The target was a Post-SET domain-containing protein from unclassified Cyanobacteriota: MSNRYYEGMFPPFDGEPLKTDIALVHLDTHGQGMAANRRFEPGELVFKFAGERVDIINLYTLEHPDGYHIYDPVVMGKILHNCEPNMVCDMRAQTFHATRAIEKDELLTMDYCTTETVLSRSFECQCGSLRCKGVIVGKDTQPVLSVTGVVGAR

The starting design was a 90-residue minibinder: MLKLYERAQARFLEFIGKMSPEDLKEFFKTLRKIYREYLEGKIDFEEFAELLRKEFRKILGGEVDKLSDREIVFMFFLAEDKFNELFDRR

Predicted complex (target, then binder):
Amino acid sequence: MSNRYYEGMFPPFDGEPLKTDIALVHLDTHGQGMAANRRFEPGELVFKFAGERVDIINLYTLEHPDGYHIYDPVVMGKILHNCEPNMVCDMRAQTFHATRAIEKDELLTMDYCTTETVLSRSFECQCGSLRCKGVIVGKDTQPVLSVTGVVGAR
Amino acid sequence: MLKLYERAQARFLEFIGKMSPEDLKEFFKTLRKIYREYLEGKIDFEEFAELLRKEFRKILGGEVDKLSDREIVFMFFLAEDKFNELFDRR
Repeated sequence: MSNRYYEGMFPPFDGEPLKTDIALVHLDTHGQGMAANRRFEPGELVFKFAGERVDIINLYTLEHPDGYHIYDPVVMGKILHNCEPNMVCDMRAQTFHATRAIEKDELLTMDYCTTETVLSRSFECQCGSLRCKGVIVGKDTQPVLSVTGVVGAR
Repeated sequence: MLKLYERAQARFLEFIGKMSPEDLKEFFKTLRKIYREYLEGKIDFEEFAELLRKEFRKILGGEVDKLSDREIVFMFFLAEDKFNELFDRR
């Protein structure tokens, strides 16, 4: 009964994803995401992630500023997009910090446009934000009409 | 110099690409149940990998016995990625 998401996959490290901090959730017939399992304060570290450096882009990679990608299908790769997210990702530090207070059971989100030059698959965002960017393609995404719903794509 | 794992991935993707939508959904439902039991602490990592290996052996045969437990677990994540690609993960 491990509290670690990475048990068996990566050695233990400080700040790693813990089941007491975050939970894997199912968001409709097809989607998965991560939700807070406790309250986080603005600026608080939500988790530090591990992964493998890879040369490919898929649903479970995020782009490092030096041009390579980090692959983590366990936790990082499950973080969904929102155009007004509650977390910010730092790919050098491999961290997610809360941008505002996050309540227990709240969906954990990032803005993929802040890390990804080009997504492996663009998608029509359904986050429902008033500032929704519409079709998400990466750093060149342009605002369009508002959309609704929850997005599981990367 | 691609390793055994990369060849297993290619064969796996070929097999699941030929499965009917109904069969693929049932296969993935089985894998998700195993993963859920691992996440809930009902089975440990070695049991998780062994149950997955049993399911993958039905498709890929004995070649899966040459893969490490970690490689088998990451094969599950490949299945998850492919399922999401086919069935639209909104």

All structures and binding effects described here were computed, and none was measured.

The binder met the site mainly through helix 5. Its Arg70, Val73, Phe74 and Phe77 lay along a largely hydrophobic patch formed by target Met9, Tyr71, Pro73 and Val74, while its Glu80 and Asp81 faced a more polar region around target Gln32, Tyr60 and Lys78. Helices 2 and 3 touched the target's N-terminal loops. Each mutant carried swaps in the working design, the best binder so far.

The first mutant combined Arg70→Glu and Glu85→Asp in helix 5. Arg70 had hydrogen-bonded to the backbone of target Met9 and formed a salt bridge with target Glu52, while Glu85 only grazed target Arg121. The predicted consequence for complex formation was a large loss. No reliable pose emerged. Repulsion between Glu70 and target Glu52 was a plausible cause, though neither swap was isolated.

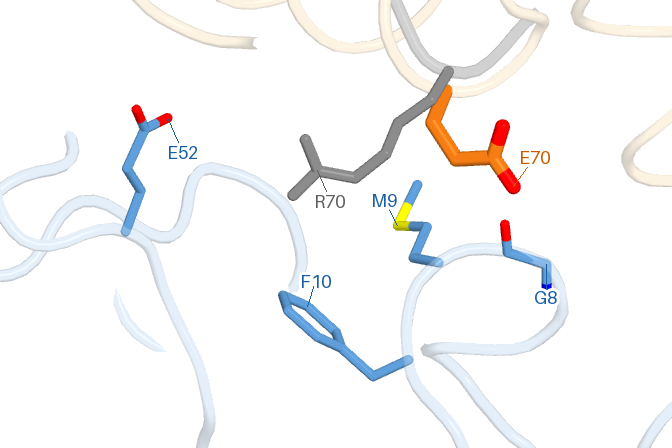
Arg70→Glu near target Met9 and Glu52, with the old side chain gray, the new one orange and target residues blue. Throughout, dashed lines are the polar contacts of just the one model drawn; some don't hold up in repeat predictions, and the text doesn't count them.

Phe77→Val and Glu80→Lys came next. Phe77 had rested on target Met9, Pro73 and Val74, while Glu80 hydrogen-bonded to target Gln32 and Tyr60 and paired with target Lys78. Once these swaps were made, the modelled interaction was severely undermined. The binder could not be placed confidently, perhaps through lost hydrophobic cover, repulsion between lysines, or both.

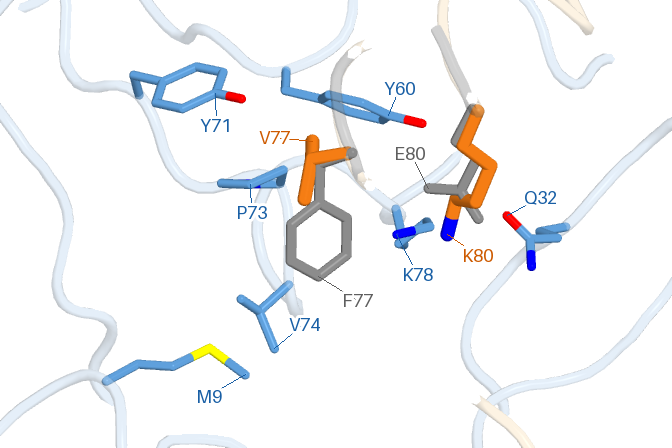
Phe77→Val and Glu80→Lys laid onto the earlier pose, near target Pro73, Val74 and Lys78.

Phe77→Leu changed only the ring covering that hydrophobic patch. It was predicted to disfavor complex formation strongly. Again no dependable pose was found, suggesting that hydrophobicity alone could not replace a broad aromatic face.

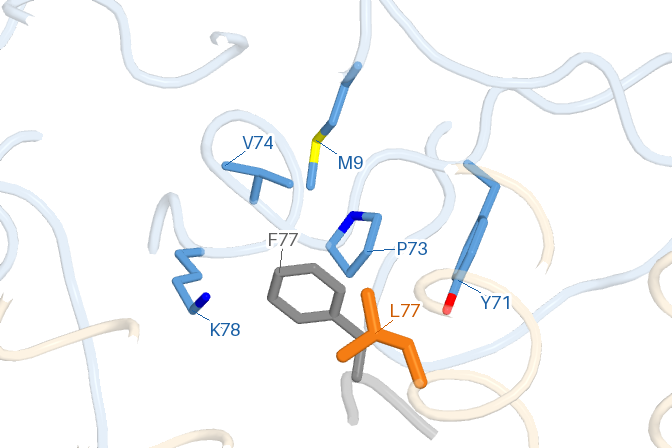
Phe77→Leu beside target Met9, Pro73 and Val74.

Glu80→His replaced the carboxylate held by target Gln32, Tyr60 and Lys78. It made little difference to predicted complex formation. His80 found no steady partner and the pose shifted, with helix 2 losing hydrogen bonds. New packing by binder Arg70 and Phe74 may have compensated. The starting design was retained.

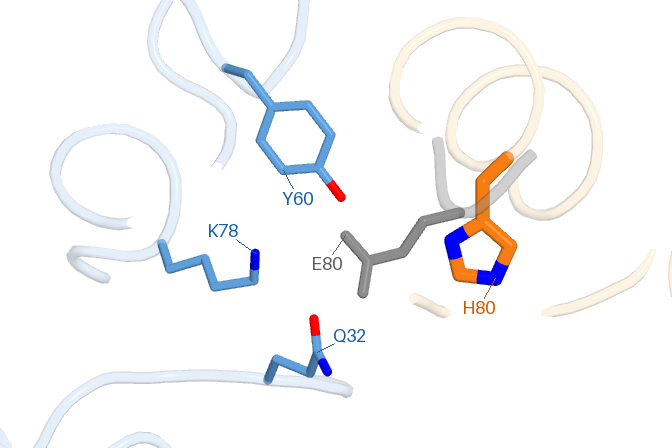
Glu80→His among target Gln32, Tyr60 and Lys78.

Arg89→Tyr altered the binder's tail, where arginine had brushed target His30, Gly31, Leu59 and Arg121. With this swap, the computed interaction was strengthened, and the mutant became the working design. Tyr89 packed against target His30, and its backbone hydrogen-bonded to target Arg121. A neutral ring probably suited these neighbors better than a flexible cation.

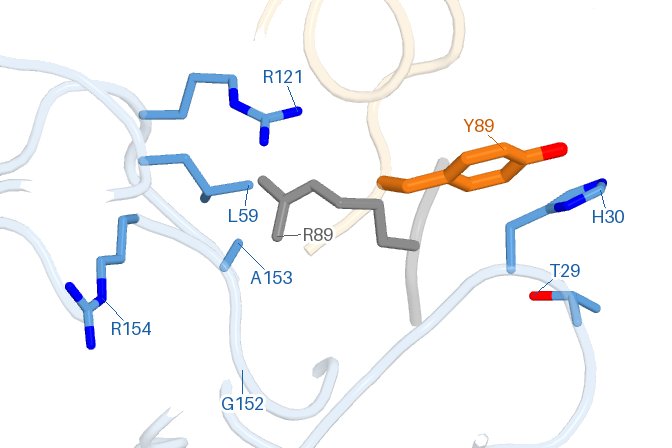
Arg89→Tyr near target His30 and Arg121.

Arg36→Met changed a helix 2 residue that lightly touched target His26. It likely left predicted complex formation unaffected and was not kept. Methionine packed against that histidine, but binder Tyr89 lost its backbone hydrogen bond, possibly cancelling the benefit.

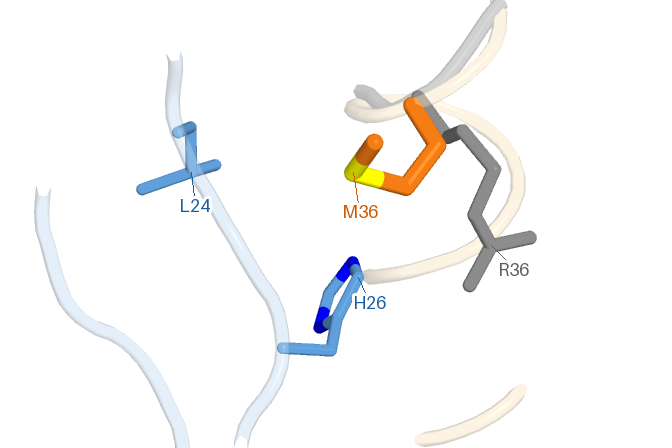
Arg36→Met beside target Leu24 and His26.

Tyr35→His was paired with Phe77→Met. Tyr35, in helix 2, had skimmed target Leu24 and Val74, while Phe77 covered target Pro73 and Val74. The computed result was a large loss in complex formation. No trustworthy pose remained. This agreed with a need for the ring at position 77, although His35 may have contributed.

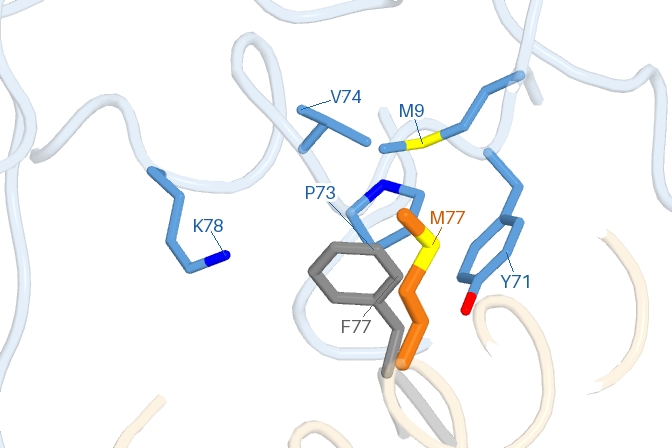
Phe77→Met laid onto the earlier pose, near target Pro73 and Val74.

Asp81→Glu and Leu86→Ile both lay in helix 5. Asp81 had touched target Asn58 and Tyr60 and hydrogen-bonded to the backbone of target Leu59, whereas Leu86 had no steady partner. Once both were made, the predicted interaction was strengthened, and the pair was carried forward. Glu81 packed against all three target residues and hydrogen-bonded to Asn58, while binder Glu85 and Arg90 gained contacts with target Leu59. Glutamate's longer reach may have helped, but an indirect effect of Ile86, still without a partner, could not be excluded.

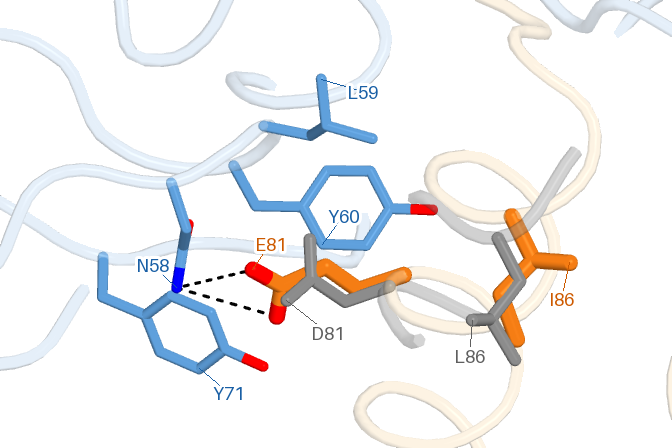
Asp81→Glu and Leu86→Ile, with target Asn58, Leu59 and Tyr60.

Arg70→Val and Glu81→Tyr replaced, respectively, the partner of target Met9 and Glu52 and that of the target's Asn58 loop. Together they were predicted to disfavor complex formation. Val70 merely grazed target Gly8, and Tyr81 kept the packing without the hydrogen bond. Lost polar contacts at either position could explain the decline.

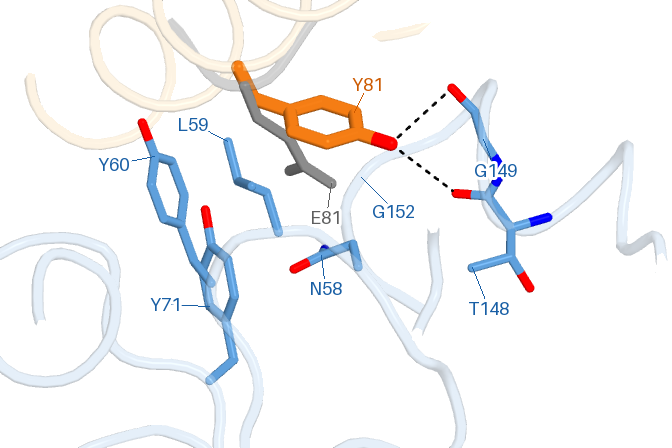
Glu81→Tyr against target Asn58, Leu59 and Tyr60.

Arg70→Lys put a different cation beside target Met9 and Glu52. The modelled consequence was no appreciable difference, and arginine stayed. Lysine preserved the packing and backbone hydrogen bond at target Met9 without the salt bridge, suggesting that the bridge was dispensable.

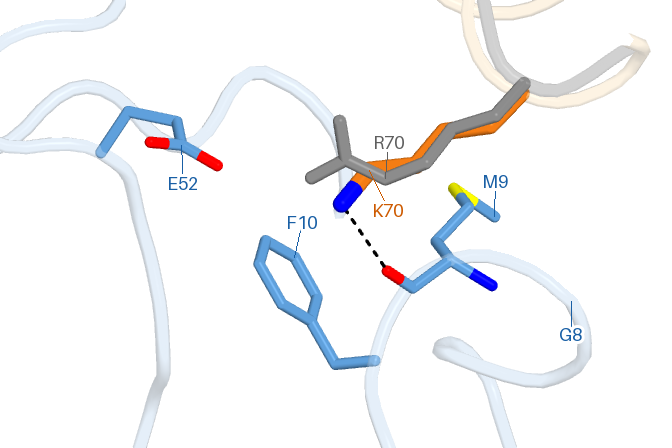
Arg70→Lys near target Met9 and Glu52.

Ile72→Ala shortened a helix 5 residue with no lasting target contact. Afterward, the predicted interaction was preserved much as in the working design, which was retained. Alanine also made no steady contact, so this position probably contributed little to the interface.

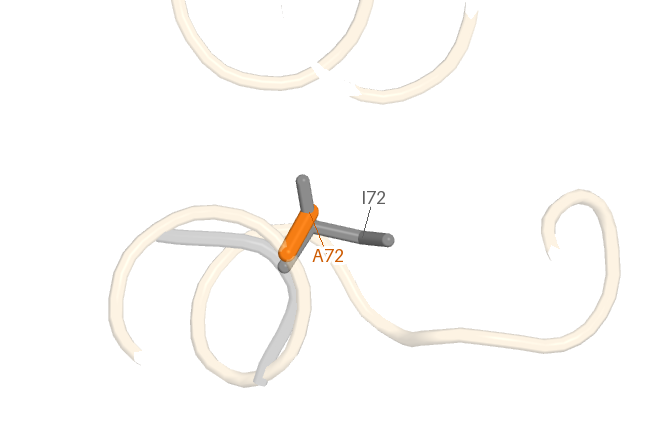
Ile72→Ala, with no target residue close enough to draw.

Asn84→Val and Tyr89→Ser replaced an amide hydrogen-bonded to target Tyr60 and the ring on target His30. The pair likely left computed complex formation unaffected and was not adopted. Val84 packed against target Leu59, while Ser89 scarcely reached target Arg121. The new hydrophobic contact may have offset the losses.

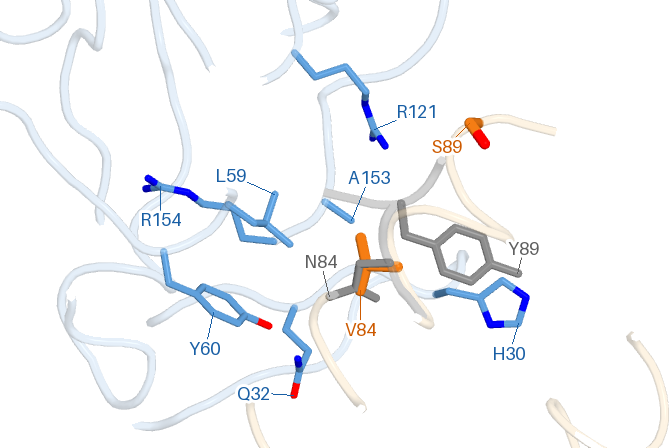
Asn84→Val and Tyr89→Ser near target His30, Leu59, Tyr60 and Arg121.

Phe12→Ile in helix 1 and Val64→Ile in helix 4 changed residues without steady target contacts. The predicted consequence for complex formation was a gain, and both entered the working design. Neither isoleucine engaged the target. Binder Tyr35 gained packing on target Leu24, and binder Glu80 lost packing on target Tyr60, but these changes did not clearly explain the result.

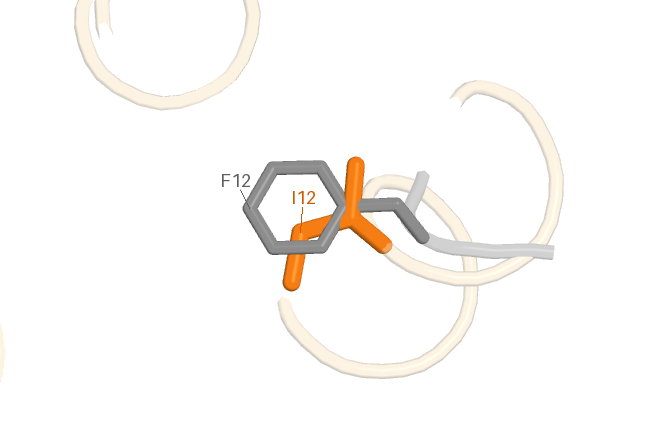
Phe12→Ile, with no target residue within drawing range.

Arg70→Lys was then combined with Phe74→Ile. Arg70 had hydrogen-bonded to the backbone of target Met9, and Phe74 had nestled among target Met9, Phe10, Tyr71 and Pro73. With both swaps made, the modelled interaction was greatly undermined. Lys70 kept the hydrogen bond, but Ile74 hardly touched target Met9, pointing to the missing ring as the likelier cause.

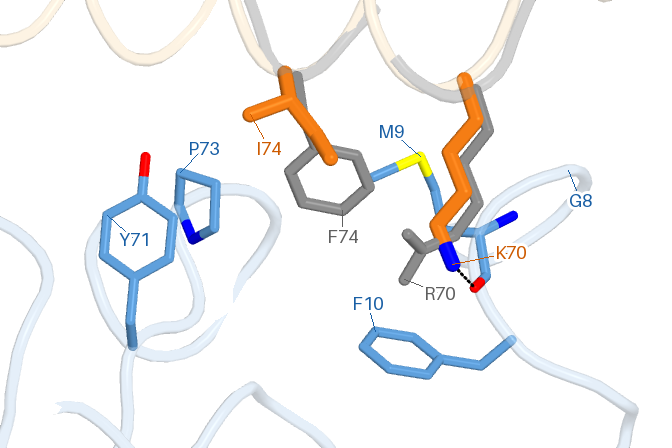
Phe74→Ile and Arg70→Lys beside target Met9, Phe10, Tyr71 and Pro73.

Asn84→Phe placed a ring where the amide had bonded to target Tyr60. It was predicted to leave complex formation about unchanged and was set aside. Phe84 lay against target Gln32 and Leu59, apparently trading a hydrogen bond for packing of similar value.

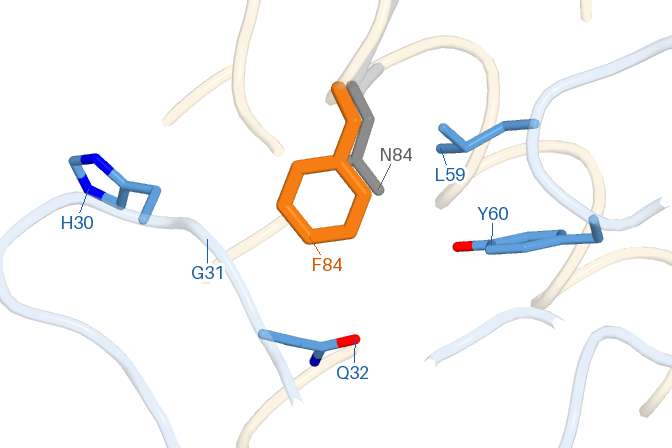
Asn84→Phe near target Gln32, Leu59 and Tyr60.

Phe74→Ile alone removed the ring from among target Met9, Phe10, Tyr71 and Pro73. Its computed consequence was a large loss in complex formation. Isoleucine only brushed target Met9 and Tyr71, probably being too short to span the patch. New contacts from binder Tyr5 suggested that the binder had shifted.

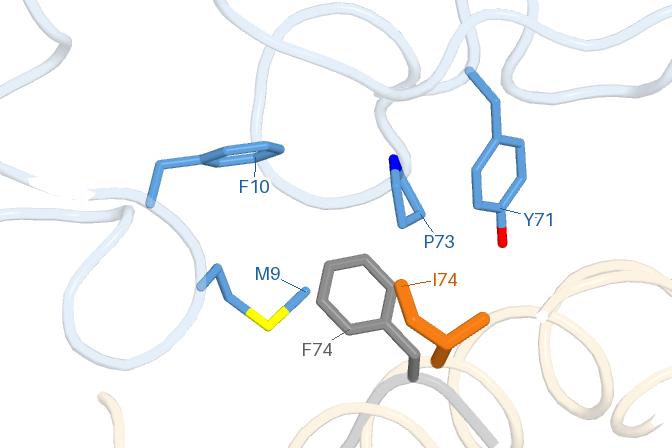
Phe74→Ile among target Met9, Phe10, Tyr71 and Pro73.

Arg70→Lys and Asn84→Asp changed the hydrogen-bond partners of target Met9 and Tyr60, respectively. Once they were made, the predicted interaction was sharply undermined. Both new residues kept those bonds, but binder Glu80 lost its own to target Tyr60. Since Lys70 had been tolerated earlier, suspicion fell on the added negative charge near binder Glu80 and Glu81, though Asp84 was not tested alone.

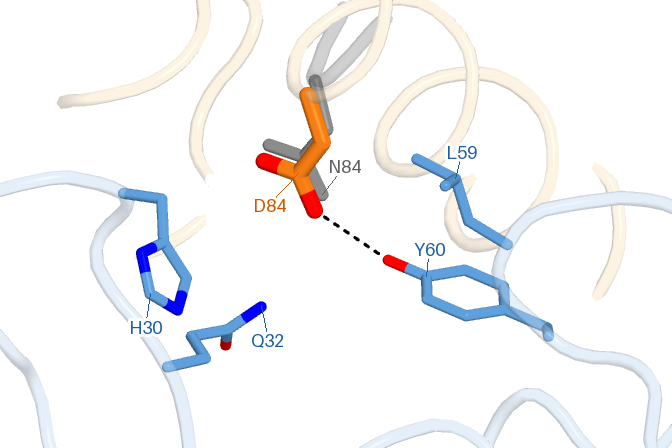
Asn84→Asp near target Gln32, Leu59 and Tyr60.

Leu31→Met in helix 2 and Ala49→Met in helix 3 altered residues with no persistent target contact. They were predicted to disfavor complex formation strongly. Neither methionine engaged the target, yet binder Phe45 lost contact with target Met9, as did binder Phe74 with target Phe10 and Pro73. Disturbed packing within the binder may have displaced these rings.

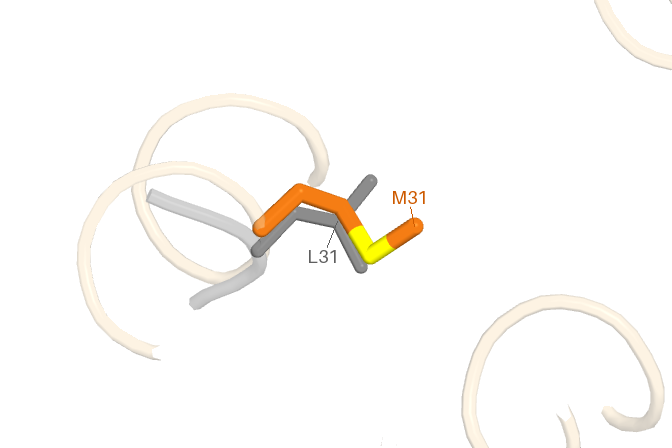
Leu31→Met, with no target residue near enough to show.

The best design carried Phe12→Ile, Val64→Ile, Asp81→Glu, Leu86→Ile and Arg89→Tyr. It had a confidently modelled interface and was predicted to bind far better than the start.

Its sequence was: MLKLYERAQARILEFIGKMSPEDLKEFFKTLRKIYREYLEGKIDFEEFAELLRKEFRKILGGEIDKLSDREIVFMFFLAEEKFNEIFDYR

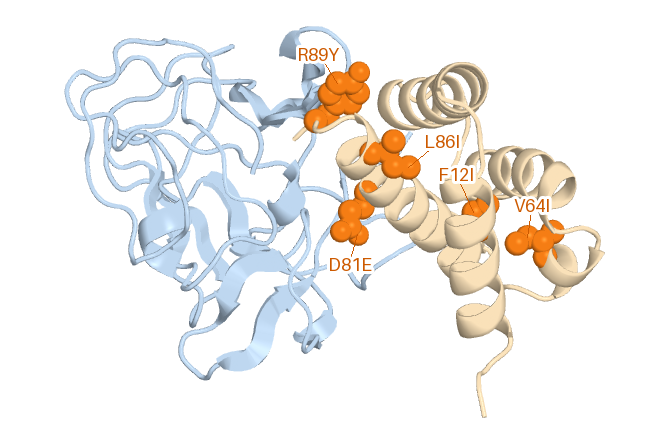
The final complex, with the target pale blue, the binder pale orange and side chains differing from the start as orange spheres.

For this target, the predictions favored phenylalanines at binder positions 74 and 77, covering the patch around target Pro73, and arginine or lysine at 70 to reach the backbone of target Met9. They also favored tyrosine at 89 against target His30 and, as part of a pair, glutamate at 81 along the target's Asn58 loop. Binder position 80 accepted glutamate or histidine, and 84 accepted neutral side chains, whether polar or hydrophobic. The predictions argued against smaller aliphatic residues at 74 or 77. Less firmly, because the swaps came in pairs, they argued against glutamate or valine at 70, lysine at 80, aspartate at 84, and methionines at 31 and 49.